# Side-chain swaps in a minibinder against a DUF2620 family protein

The target was a DUF2620 family protein from Erysipelotrichaceae.

Target sequence: MLKIECCGLTALQTKQIIEKKFPGLVETSLDPDMIAARKVKSGDVDFYLGSCMTGGGGSIATAIMVLGYGNCLTVSKQGNCPNEKQIRHLIYSGNHKAFGYVKTHTEQVVPALVQALIDKSEGKPE

Starting binder sequence: SMQRELIHAFEFQLKSYELFLELFNVPDAAREYVEDLKDLFKDFKEDARNYFTDEEVAAIDGKYSDRVARILRRLRAKV

All structures and effects on binding described here came from a computer model's predictions, and none was measured.

## 1. Glu35 to Ile

Due to the swap of binder Glu35 to Ile, the predicted interaction was greatly reinforced relative to the starting design. The glutamate, on helix 2, had only grazed target Met53, whereas isoleucine packed against it. A branched hydrocarbon probably made a better partner for the greasy methionine than a charged group did. Elsewhere, binder Leu19 lost its contact with the target's own Ile35. This variant became the reference, the best design so far and the basis for the next swap.

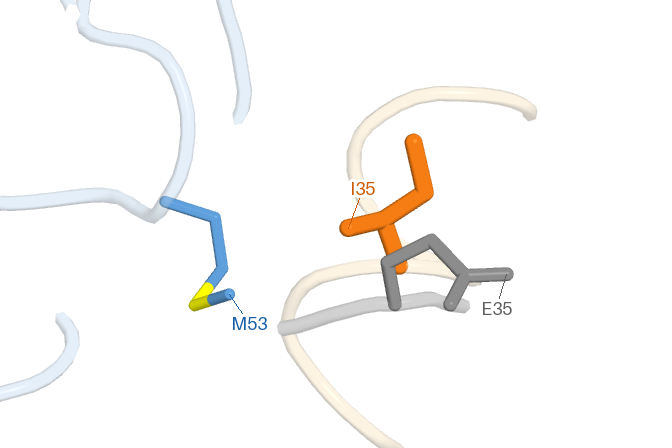
Binder Glu35 to Ile beside target Met53, with the old side chain in gray, the new one in orange and the target in blue. Only one of the repeated predictions is pictured each time, with dashes for its possible hydrogen bonds; the text counts only contacts that most of the models share.

## 2. Asp36 to Leu

In the Asp36 to Leu variant, the binder's modelled hold on the target was far weaker. In the reference, this helix 2 aspartate sat against target Leu9 and Cys52 and hydrogen-bonded to the backbone of target Met53. With leucine, the binder could not be placed reliably. Leucine is similar in size but its side chain cannot accept a hydrogen bond, which may explain the loss. Asp36 stayed.

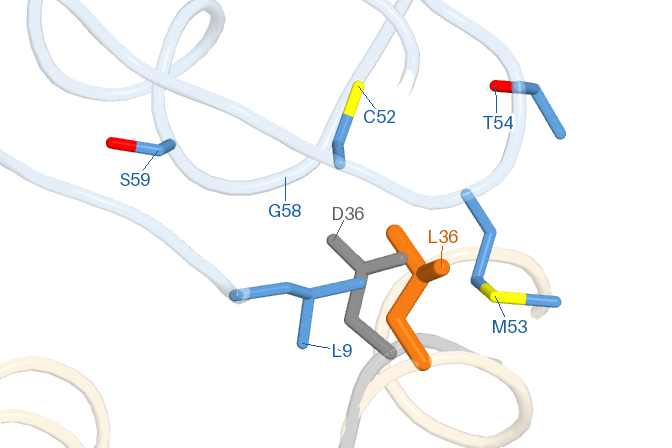
Binder Asp36 to Leu, laid onto the reference pose, with target Leu9, Cys52, Met53 and Gly58.

## 3. Glu32 to Gly

Bearing the Glu32 to Gly swap, the binder was predicted to bind with roughly unchanged strength. The glutamate, on helix 2, had hydrogen-bonded to target Thr54 and rested on target Gly57, while glycine merely brushed target Gly58. Those lost contacts apparently contributed little, perhaps because water satisfies such polar groups about as well. The swap was not carried forward.

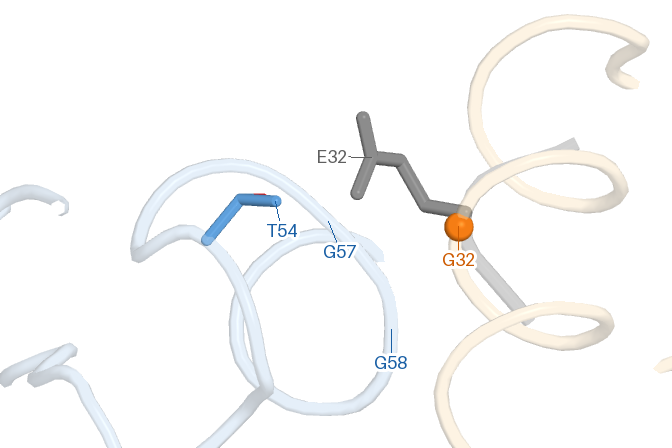
Binder Glu32 to Gly near target Thr54, Gly57 and Gly58.

## 4. Ser16 to Tyr

Swapping Ser16 to Tyr severely undermined the computed interaction. The serine, on helix 1, had nestled against target Asp33, hydrogen-bonding to both its backbone and its side chain. The tyrosine variant gave no trustworthy bound arrangement. Tyrosine also has a hydroxyl, but at the far end of a large ring, so it probably could neither fit the space nor reach the same partners. The reference kept Ser16.

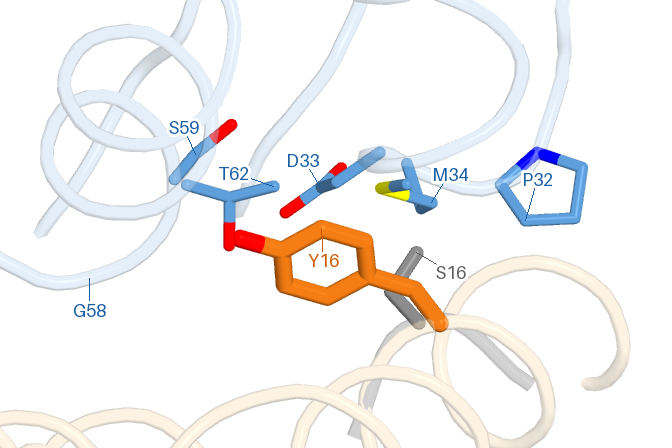
Binder Ser16 to Tyr, overlaid on the reference pose, with target Pro32, Asp33, Met34 and Thr62.

## 5. Asp36 to Tyr

In the Asp36 to Tyr variant, the binder's predicted grip was much weaker, and its position on the target became uncertain. The aspartate had fitted beside target Leu9 and Cys52 while bonding to the backbone of target Met53. An aromatic ring likely crowded those residues as well as giving up that bond. The reference was retained.

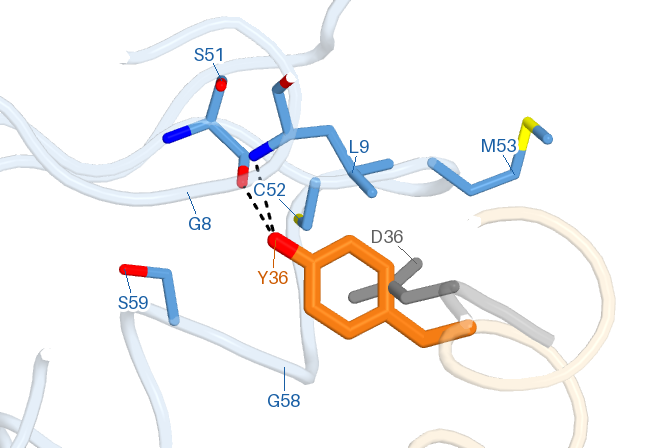
Binder Asp36 to Tyr among target residues including Leu9, Cys52, Met53 and Gly58.

## 6. Met2 to Asn

With Met2 swapped to Asn, the binder was expected to bind less strongly. The methionine, at the start of helix 1, had made only glancing contact with target Leu12 and Gln16, and asparagine made no lasting contact at all. So small a change did not clearly explain the drop, although asparagine's lower helix propensity might have played a part. Met2 was kept.

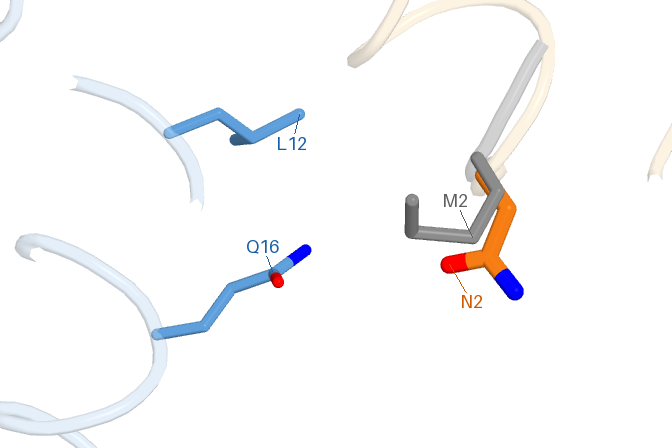
Binder Met2 to Asn near target Leu12 and Gln16.

## 7. Phe24 to Leu

Due to the Phe24 to Leu swap, the modelled interaction was badly undermined. From the loop after helix 1, the phenylalanine had lain against target Met34 and Met65. No dependable complex emerged with leucine. Aromatic rings pair well with methionine sulfur, and a smaller aliphatic group may have been unable to span this patch despite being hydrophobic. Phe24 remained.

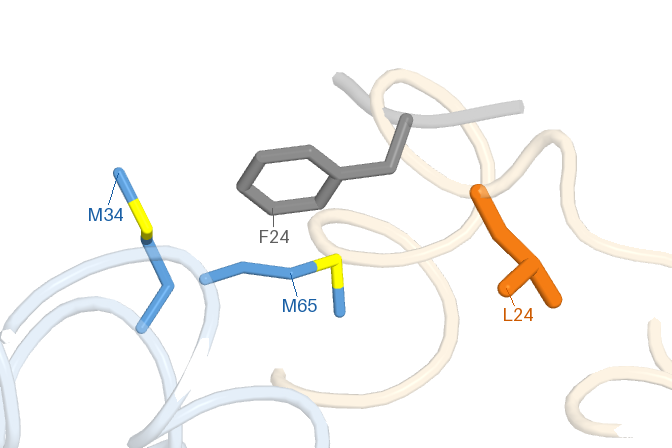
Binder Phe24 to Leu, placed on the reference pose, with target Met34 and Met65.

## 8. Gln13 to Met

In the Gln13 to Met variant, the computed hold on the target was far weaker. The glutamine, on helix 1, had hydrogen-bonded to the backbone of target Gly8 and Leu9, whereas the variant could not be docked with confidence. Methionine has similar reach but lacks the amide, so it probably left the backbone of that target loop without a polar partner. The swap was dropped.

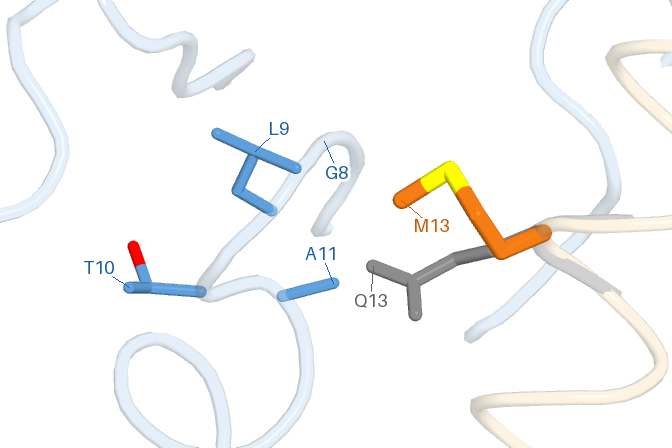
Binder Gln13 to Met, laid onto the reference pose, with target Gly8, Leu9, Thr10 and Ala11.

## 9. Ala29 to Phe

Bearing the Ala29 to Phe swap, the binder was predicted to bind much less strongly. The alanine, on helix 2, had only skimmed target Ala61 and Met65, and with phenylalanine the binding mode was left unresolved. Light contact does not necessarily mean spare room, and the ring plausibly collided with this target helix. The reference kept Ala29.

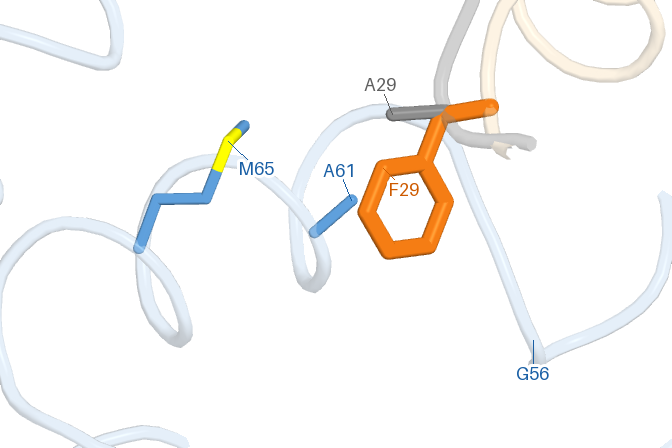
Binder Ala29 to Phe near target Gly56, Ala61 and Met65.

## 10. Leu23 to Asn

Swapping Leu23 to Asn reinforced the predicted interaction. At the end of helix 1, old and new side chains alike leaned on target Met34. The visible difference lay a turn away, where binder Leu19 regained its packing against target Ile35. Asparagine may have let the helix settle a little differently, though its own contacts did not explain the gain. This variant became the reference.

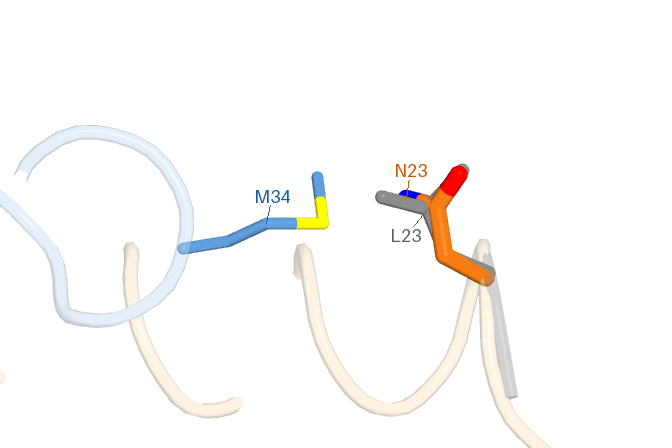
Binder Leu23 to Asn beside target Met34.

## 11. Asp39 to Gln

In the Asp39 to Gln variant, the binder's modelled hold was stronger. The aspartate, on helix 2, had touched target Met53 and Lys103 and formed a salt bridge with the lysine. Glutamine gave up the salt bridge, kept the packing and also reached target Leu9. The extra reach seemingly outweighed the charge pair, perhaps because binder Asp43 could still pair with that lysine. Gln39 joined the reference.

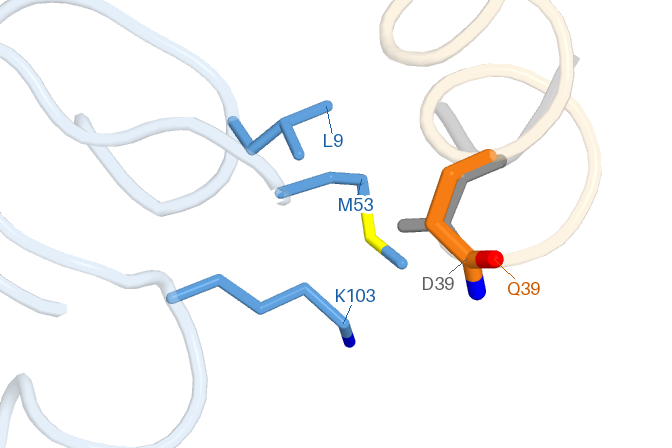
Binder Asp39 to Gln with target Leu9, Met53 and Lys103.

## 12. Leu40 to Met

Carrying the Leu40 to Met swap, the binder bound with about the same computed strength. Either side chain packed from helix 2 against target Leu9, which suggested that a medium-sized hydrophobic group sufficed here, branched or not. The reference kept Leu40.

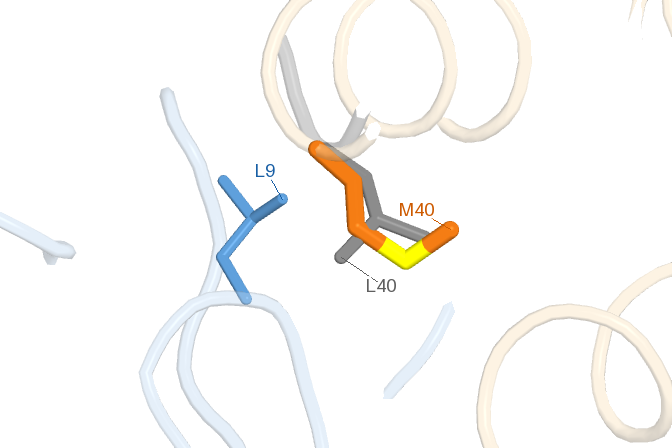
Binder Leu40 to Met beside target Leu9.

## 13. Phe12 to Val

Due to the Phe12 to Val swap, the predicted interaction was reinforced. The phenylalanine, on helix 1, had spread over target Leu30, Asp31 and Pro32, while valine kept only the contacts with Asp31 and Pro32. Lost packing alone did not account for a gain, but the bulky ring may have sat awkwardly against this partly polar loop. Val12 was carried into the reference.

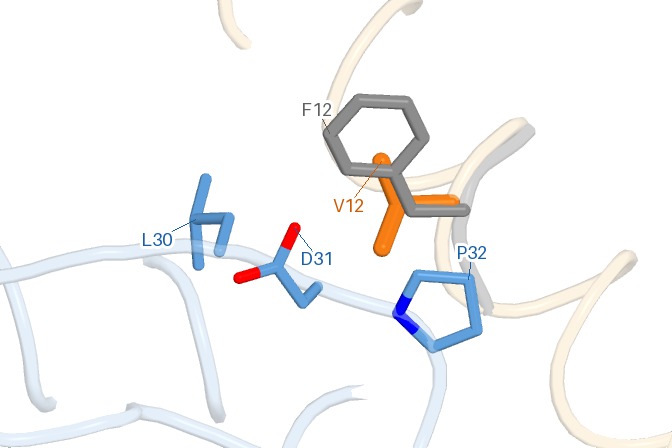
Binder Phe12 to Val with target Leu30, Asp31 and Pro32.

## 14. Gly62 to Ala

In the Gly62 to Ala variant, the binder's expected hold was essentially unchanged. This position lay on helix 3, and neither residue made persistent contact with the target. Alanine generally suits a helix better than glycine, but any such benefit did not show at the interface. The reference stayed as it was.

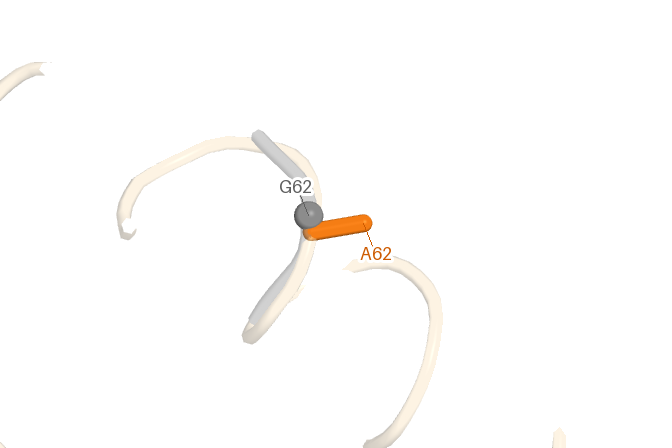
Binder Gly62 to Ala, with no target residue near enough to be drawn.

## 15. Asp36 to Glu

Bearing the Asp36 to Glu swap, the binder was predicted to bind far less strongly, with no convincing placement on the target. In the current reference, the aspartate packed against target Leu9 and Cys52 and hydrogen-bonded to the backbone of target Met53 and Gly58. Glutamate preserved the charge and added only a methylene. Together with the leucine and tyrosine variants, this implied that the site needed a polar group at just the reach of aspartate. Asp36 was kept.

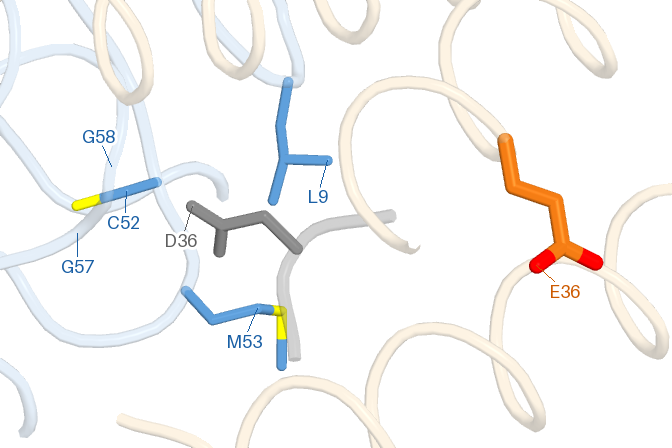
Binder Asp36 to Glu, overlaid on the reference pose, with target Leu9, Cys52, Met53 and Gly58.

## 16. Glu32 to Asn

Swapping Glu32 to Asn left the modelled interaction largely undisturbed. The glutamate had hydrogen-bonded to target Thr54 and lain along target Thr54, Gly56 and Gly57. Asparagine retained only the Gly57 contact, while binder Tyr33 picked up packing against target Ser59. As with glycine earlier, the bond to the threonine appeared dispensable. The swap was not adopted.

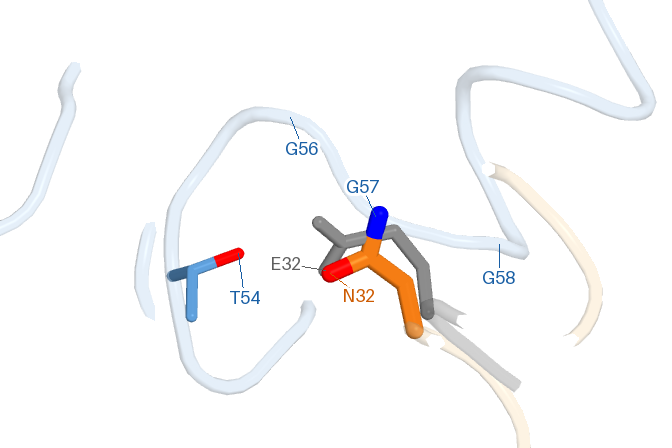
Binder Glu32 to Asn near target Thr54, Gly56, Gly57 and Gly58.

## The best design and what the target wants

The best design was variant 13, which combined Glu35 to Ile, Leu23 to Asn, Asp39 to Gln and Phe12 to Val. Its predicted binding was far better than that of the start, and its interface was modelled with confidence.

Final binder sequence: SMQRELIHAFEVQLKSYELFLENFNVPDAAREYVIDLKQLFKDFKEDARNYFTDEEVAAIDGKYSDRVARILRRLRAKV

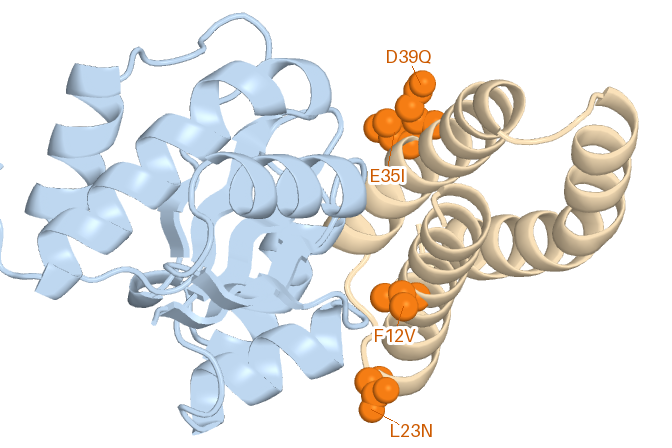
The whole final complex, with the target in pale blue, the binder in pale orange and the side chains that differ from the start as orange spheres.

The predictions favored closely fitted polar side chains that bonded to the target's backbone: binder Gln13 to target Gly8, binder Ser16 to target Asp33, and binder Asp36 to target Met53 and Gly58. Binder Tyr33 hydrogen-bonded to target Asp33, Gly58 and Thr62, and binder Asp43 paired with target Lys103, but neither was varied, so their importance remained untested.

Around those anchors, the predictions favored an aromatic ring at binder position 24 against target Met34 and Met65, and hydrophobic isoleucine at 35 against target Met53. Target Leu9 was well served by the binder's longer, neutral Gln39 and by either leucine or methionine at 40. On helix 1, compact Val12 and polar Asn23 were preferred to the greasier originals, while Met2 fared better than asparagine. Binder positions 32 and 62 tolerated the swaps tried.

The changes to avoid, by these predictions, were large rings at binder positions 16 and 29, loss of the amide at 13 or the ring at 24, and replacement of Asp36, even by something as similar as glutamate.